# Tuning a nanobody against a Frigoribacterium PASTA domain protein

The starting design is a 114-residue nanobody that sits against a helix of its target, a PASTA domain-containing protein from Frigoribacterium. All structures and outcomes here are computed predictions of the interface, not measurements.

Target sequence: MESLKGTAQKAVEDAAGEALNGAGITTDGTLPASFPADVPLVEGTTRGGGAGPDGTGWVAQIAVSGADQFAVAQQQLEAAGYTASGVDADADSGFGTFTGATYRVVLTVSTDGDGQVLATYVVTPV

Starting nanobody: QVQLVESGGGLVQAEGSLRLSCLVSGDISFGGPVGWYRQAPGKQREFVARIDVFLNTEYADSVRGRFTISKDNSKKTLYLQMGSLQPEDTAVYYCRLDRFGEYWGQGTQVTVSS

Co-folded model of the target and the binder:
Amino acid sequence: MESLKGTAQKAVEDAAGEALNGAGITTDGTLPASFPADVPLVEGTTRGGGAGPDGTGWVAQIAVSGADQFAVAQQQLEAAGYTASGVDADADSGFGTFTGATYRVVLTVSTDGDGQVLATYVVTPV
Amino acid sequence: QVQLVESGGGLVQAEGSLRLSCLVSGDISFGGPVGWYRQAPGKQREFVARIDVFLNTEYADSVRGRFTISKDNSKKTLYLQMGSLQPEDTAVYYCRLDRFGEYWGQGTQVTVSS
Repeated sequence: MESLKGTAQKAVEDAAGEALNGAGITTDGTLPASFPADVPLVEGTTRGGGAGPDGTGWVAQIAVSGADQFAVAQQQLEAAGYTASGVDADADSGFGTFTGATYRVVLTVSTDGDGQVLATYVVTPV
Repeated sequence: QVQLVESGGGLVQAEGSLRLSCLVSGDISFGGPVGWYRQAPGKQREFVARIDVFLNTEYADSVRGRFTISKDNSKKTLYLQMGSLQPEDTAVYYCRLDRFGEYWGQGTQVTVSS
């Protein structure tokens, strides 16, 4: 499996656990209705997502054409006013944390076990 | 506080099937990695299966293709469907939640007779 580095994988899993706070995700091609509309998402096919209770956070997963889409997603977030930190990207994957006025976004792009490249956004309030 | 309670163990004949459940209770999210481990008499506890928050699964080689892990977040319950059981699958099976530290259940005995 072409996956994130171990530290990045743990970071995104921890962030998702906090955001979802006991809720799960779906993979039915839909985002939760409460997903913040003002968080820009990279173009692709929605795999699914989830929402934590009482606004604890959200997850969105978008199937994308390749790992190079991390850079596109980063530019979209930065154009929307987010500040990047901890960015680590290569030909096979990308990871970064983006902090805006209202939300913090942990973004990953990596290949799953089925060979699909997924952009995963974990969104939490600042 | 967090409690994990396994159920569904028992005695089954070889080639049989069994479904284990693990109910997670308490004020902790069920969103972190959860999994199953087992320990046979006189052996070290070994990994069996894990499912993460994104629903990715991982299996020990010895059970791949025979066991299926799943979870139901609304019921805060982790499952292990065990098929094609063999005597070497005999063990106490434990569920584990890895969030802010590790949490374990008390285990449920699975015995597979030939």

Residues are numbered sequentially along each chain, without an antibody numbering scheme.

The binder's Phe54, in CDR2, reaches the target's helix (Val12, Glu13, Ala16), strands (Val59, Gln61, Thr120) and loop residue Ile25. Beside it, Val53 meets the target's Ala16, Leu55 meets Ile25, and Asp52 lies near Glu13. CDR1's Ser29 and framework Asn73 touch the target loop at Asn21 and Gly24. From CDR3, Arg99 hydrogen-bonds to the target's Gly17 backbone and forms a salt bridge with Glu18, against which the binder's Phe100 also rests.

## 1. V53L

By the model's reckoning, the V53L mutant is a weaker binder than the starting design. The CDR2 valine rests on the target's Ala16, but with leucine no reliable pose emerges. The longer side chain may fit poorly against the helix, though there are no new contacts to confirm that.

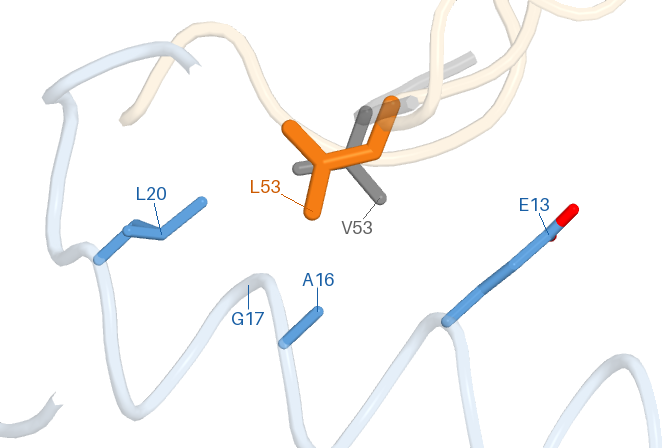
V53L near target Glu13, Ala16, Gly17 and Leu20, with the old side chain gray, the new one orange and target residues blue. Here and below, any dashes link polar atoms that lie close in one sampled model; the text counts only contacts that most of the models share.

## 2. D52N

With D52N, the nanobody is predicted to grip the target better. Asp52 in CDR2 puts a negative charge beside the target's Glu13, whereas asparagine packs against that glutamate and hydrogen-bonds to it. Trading repulsion for a hydrogen bond at nearly constant size probably explains the gain, even though the binder's Arg99 loses its bond to the target's Gly17. This mutant becomes the running best.

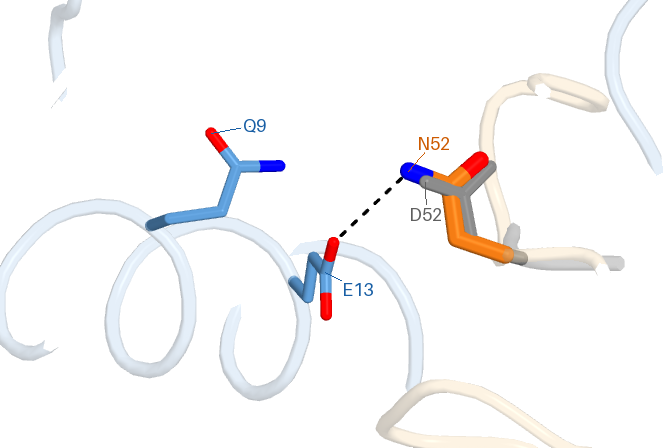
D52N with target Gln9 and Glu13.

## 3. G32P and F54Y

Relative to the running best, the mutant with G32P and F54Y probably binds far worse, and it has no dependable pose. Gly32 in CDR1 makes no steady contact, but proline would restrict its backbone. Tyrosine adds a hydroxyl to a CDR2 ring lying among the target's Val12, Ala16 and Ile25, a nonpolar setting. Either change could be responsible, and neither is kept.

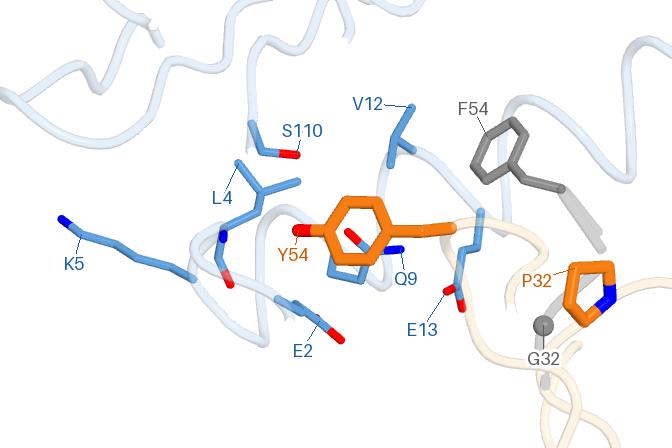
G32P and F54Y overlaid on the earlier pose, with target Gln9, Val12 and Glu13 among the residues drawn.

## 4. V53D and N56E

Should V53D and N56E be made, recognition of the target is expected to improve. In CDR2, position 53 moves from the target's Glu13 and Ala16 to Leu20. Asn56 only grazes the target's Arg47, while Glu56 hydrogen-bonds to Gln9, despite lying near the like charge of Glu13. The binder's Arg50 also gains a salt bridge with Glu13, and Phe54 adds contacts with the target's Val59 and Val122. The credit cannot be divided, and both changes join the running best.

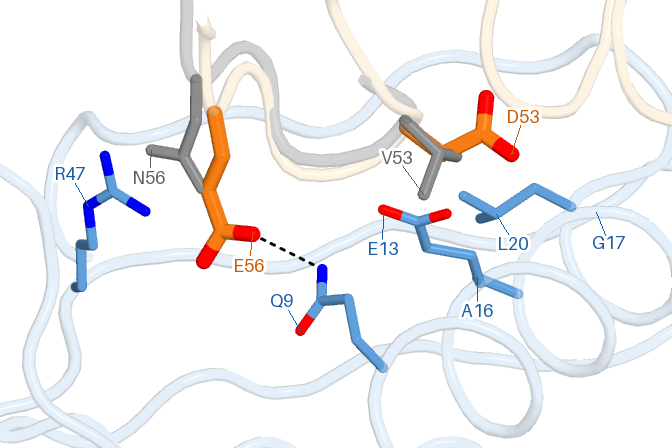
V53D and N56E with target Gln9, Glu13, Ala16, Leu20 and Arg47.

## 5. N52Q

N52Q is predicted to make the nanobody bind far worse. Asn52 hydrogen-bonds to the target's Glu13, and glutamine offers the same amide one carbon farther out, yet the model cannot place this mutant with confidence. Reach seems to matter here as well as chemistry, so asparagine stays.

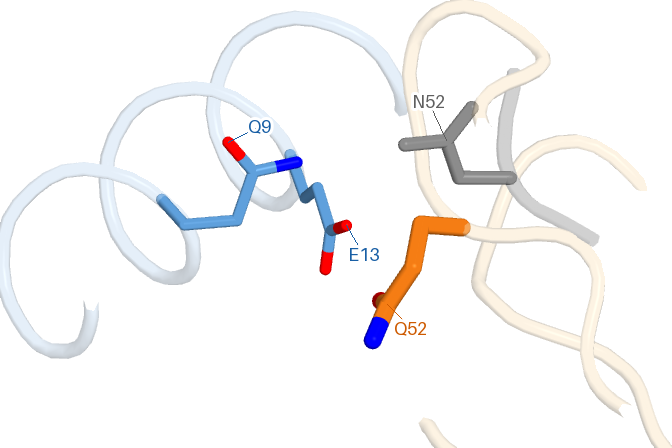
N52Q overlaid on the earlier pose, with target Gln9 and Glu13.

## 6. D53I and E56S

In the calculations, D53I with E56S appears to compromise binding. Ile53 keeps the contact with the target's Leu20 and adds Glu13 and Ala16, but Ser56 loses the bond to Gln9 and finds no steady partner. The binder's Phe54 gains contacts with the target's Arg47 and Gln61, while its Arg50 salt bridge and the loop contacts of Ser29 and Asn73 at Asn21 and Gly22 disappear. The added packing apparently does not cover these losses, and the pair is dropped.

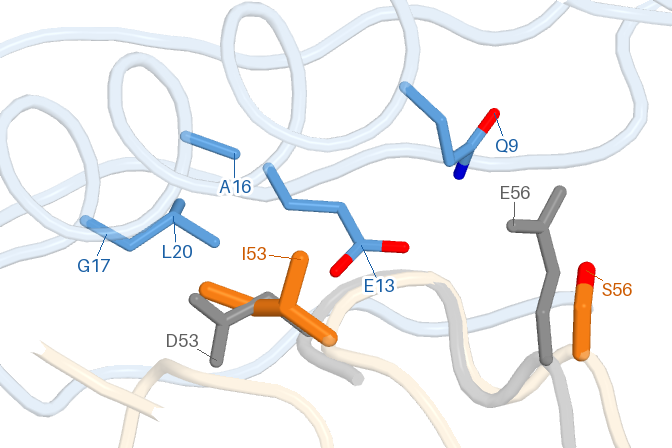
D53I and E56S with target Gln9, Glu13, Ala16 and Leu20.

## 7. N52D and E56S

The model rates the mutant with N52D and E56S a far weaker binder than the running best. Asp52 replaces the hydrogen bond to the target's Glu13 with repulsion, and Ser56 gives up Gln9 to brush Arg47, Asp112 and Leu118. The pose shifts, bringing the binder's Phe30 onto the helix and its Asp53 near Glu13 too, while the Arg50 salt bridge breaks. Crowded negative charges plausibly contribute, and neither change is retained.

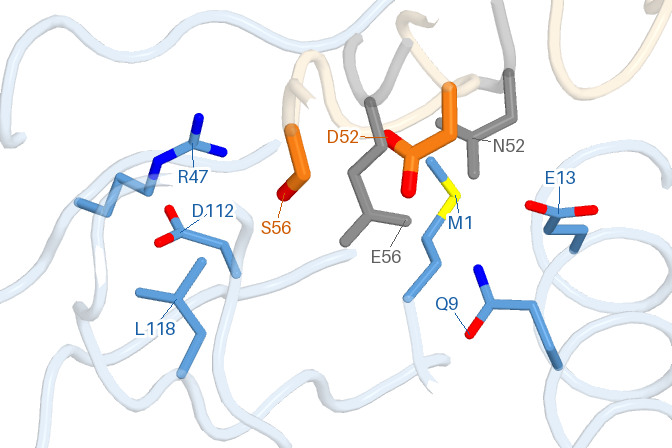
N52D and E56S with target Gln9, Glu13, Arg47, Asp112 and Leu118.

## 8. P33F

With P33F, the modelled grip on the target is far worse. Pro33 in CDR1 lies against the target's Glu13, and phenylalanine leaves no credible pose. A large ring may not fit there, or the loop may need proline's rigidity. Pro33 remains.

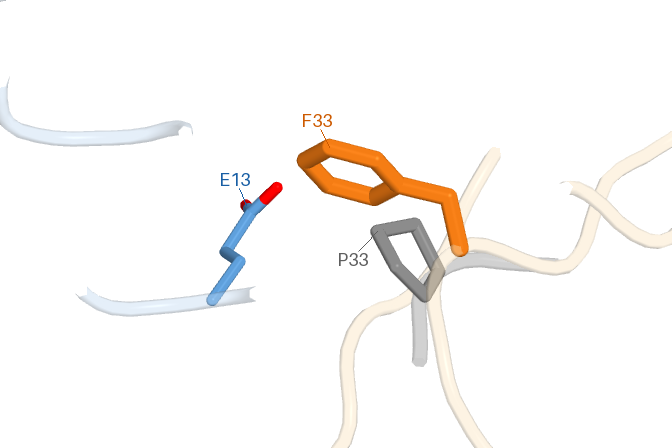
P33F overlaid on the earlier pose, with target Glu13.

## 9. L55M and E56R

Against the running best, L55M with E56R probably binds far worse, and no pose can be trusted. Methionine replaces the branched CDR2 leucine that rests on the target's Ile25 with a more flexible chain. Arginine lengthens the residue that bonds to the target's Gln9 and reverses its charge. A positive charge near Glu13 sounds attractive, but does not carry this pair, which is discarded.

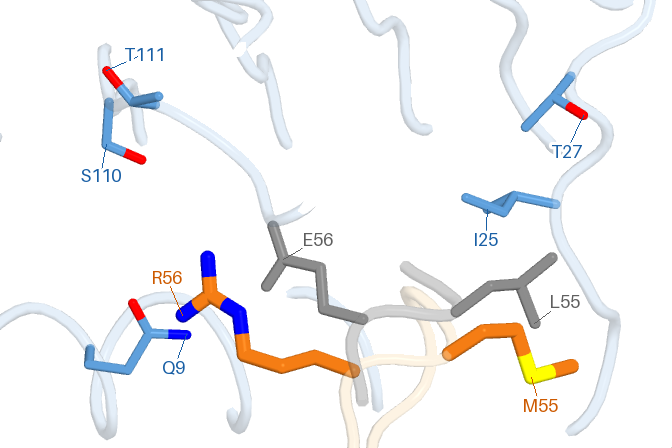
L55M and E56R with target Gln9, Ile25, Thr27, Ser110 and Thr111.

## 10. S29M and F30N

If S29M and F30N are made, predicted recognition deteriorates sharply. In CDR1, Ser29 sits against the target's Asn21 and Phe30 just skims Gly22, while the mutant has no well-defined pose. Extra bulk at 29 or the missing ring at 30 could disturb the loop. Both original residues stay.

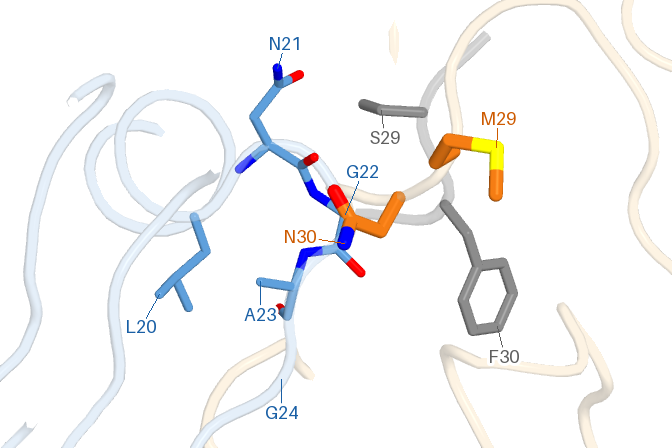
S29M and F30N overlaid on the earlier pose, with target Leu20 through Gly24.

## 11. E56S

On its own, E56S makes the computed binding far worse, with no convincing pose. Serine lacks glutamate's charge and is probably too short to reach the target's Gln9, so Glu56 stays. This change alone could account for the losses in mutants 6 and 7. Since mutant 6 suffers less, isoleucine at 53 may even have softened the damage.

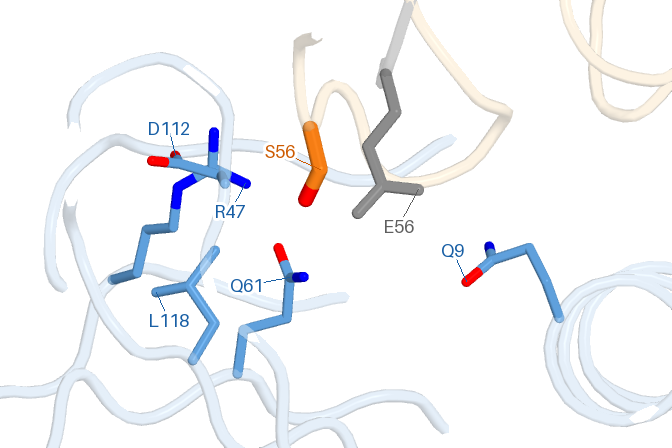
E56S with target Gln9, Arg47, Gln61, Asp112 and Leu118.

## 12. F30E

In the model, F30E appears to compromise binding severely and yields no reliable pose. Phe30 only skims the target's Gly22, so its contacts do not explain this. As both mutants lacking the ring fare badly, it may help shape CDR1. Phenylalanine is kept.

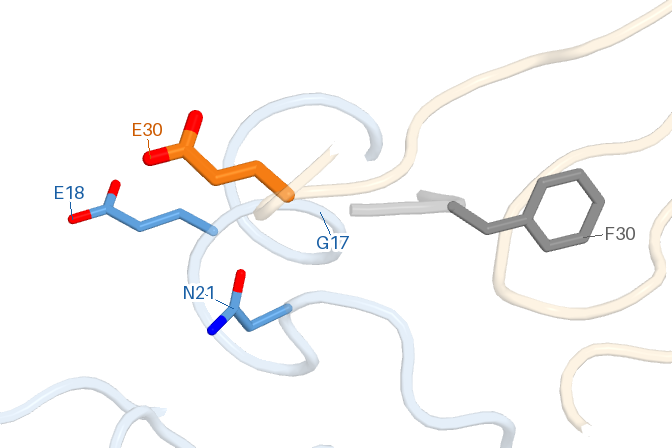
F30E overlaid on the earlier pose, with target Gly17, Glu18 and Asn21.

## 13. G32R and E56W

By prediction, the mutant with G32R and E56W is a far weaker binder than the running best, and it cannot be confidently placed. Arginine adds bulk where Gly32 lies just off the target's Gly17, and tryptophan replaces the glutamate bonded to Gln9. Losing Glu56 might be enough, so this says little about position 32. Neither change goes forward.

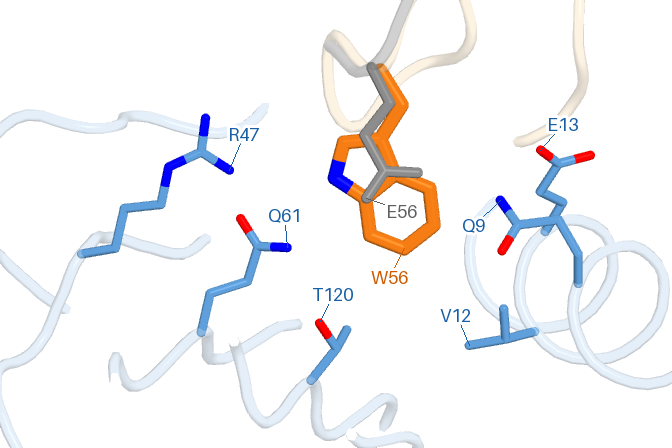
E56W overlaid on the earlier pose, with target Gln9, Val12, Glu13, Arg47, Gln61 and Thr120.

## 14. F100H

With F100H, the nanobody is expected to grip the target better. Phe100 in CDR3 has no steady contact by this stage, whereas histidine hydrogen-bonds to the target's Glu18. Its neighbour Arg99 also regains the bond to the target's Gly17 backbone. A ring that can donate a hydrogen bond seems better suited to this acidic spot, and His100 enters the running best.

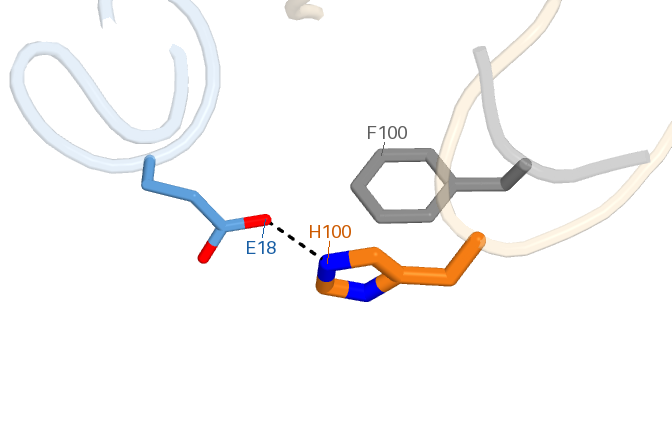
F100H with target Glu18.

## 15. V34M

Relative to the running best, V34M probably binds about the same. Neither side chain at this CDR1 position makes steady contact with the target. The binder's Phe30 gains a backbone hydrogen bond with the target's Gly22, while Glu56 loses its bond to Gln9, perhaps an even trade. The running best is unchanged.

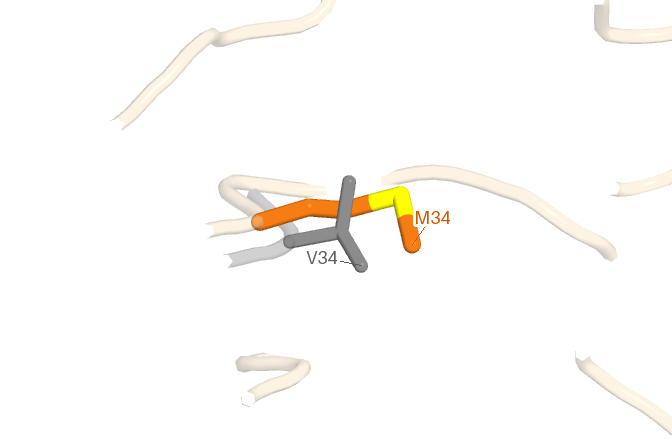
V34M, with no target residue close enough to draw.

## 16. G31N and V34M

With G31N and V34M made together, predicted recognition improves. Gly31 in CDR1 only brushes the target's Gly22, but Asn31 packs on Gly17 and hydrogen-bonds to the backbone of Gly22 and Ala23. Met34 still has no steady contact and is neutral alone, so the asparagine likely drives the gain. It comes despite the loss of the binder's Ser29, Arg50 and Glu56 bonds to the target's Asn21, Glu13 and Gln9, respectively. Both changes are kept.

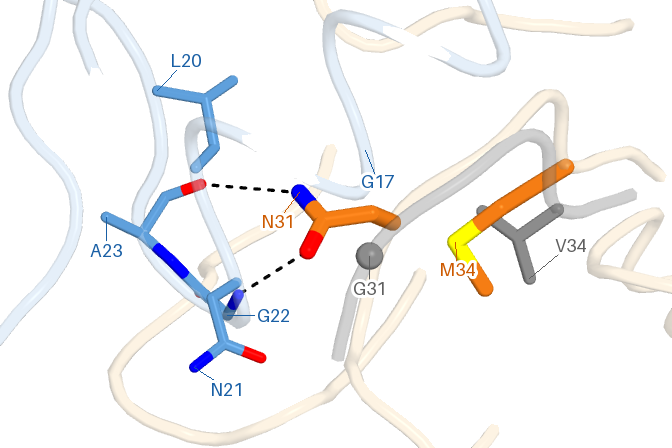
G31N and V34M with target Gly17, Leu20, Asn21, Gly22 and Ala23.

## What this target wants from a binder

The best design overall carries G31N, V34M, D52N, V53D, N56E and F100H. It is predicted to bind far better than the starting design, with a confidently modelled interface.

Final nanobody: QVQLVESGGGLVQAEGSLRLSCLVSGDISFNGPMGWYRQAPGKQREFVARINDFLETEYADSVRGRFTISKDNSKKTLYLQMGSLQPEDTAVYYCRLDRHGEYWGQGTQVTVSS

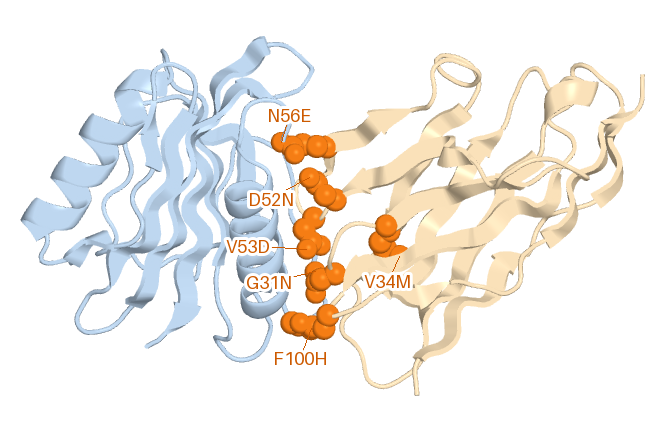
The final complex, with the target pale blue, the binder pale orange and side chains that differ from the start as orange spheres.

The predictions favor a nonpolar centre, with the binder's Phe54 between the target's helix and strands and Leu55 on Ile25, although neither is varied alone. Around it they favor hydrogen-bond donors. The binder's Asn31 and Asn73 engage the loop backbone at Gly22 and Ala23, while Arg99 and His100 pair with the target's Glu18. The binder's Ser29, Pro33 and Asp53 rest on Asn21, Glu13 and Leu20, respectively, though aspartate is not shown to be the best choice at 53.

The model also prefers a short neutral amide at binder position 52 and glutamate at 56. Neither holds a steady contact in the final complex, so their early hydrogen bonds are probably only part of the reason.

The predictions argue against aspartate or glutamine at 52, leucine at 53, a large ring at 33, and giving up Phe30 or Glu56. Gly32 is replaced only alongside other changes, so keeping it is simply the cautious choice.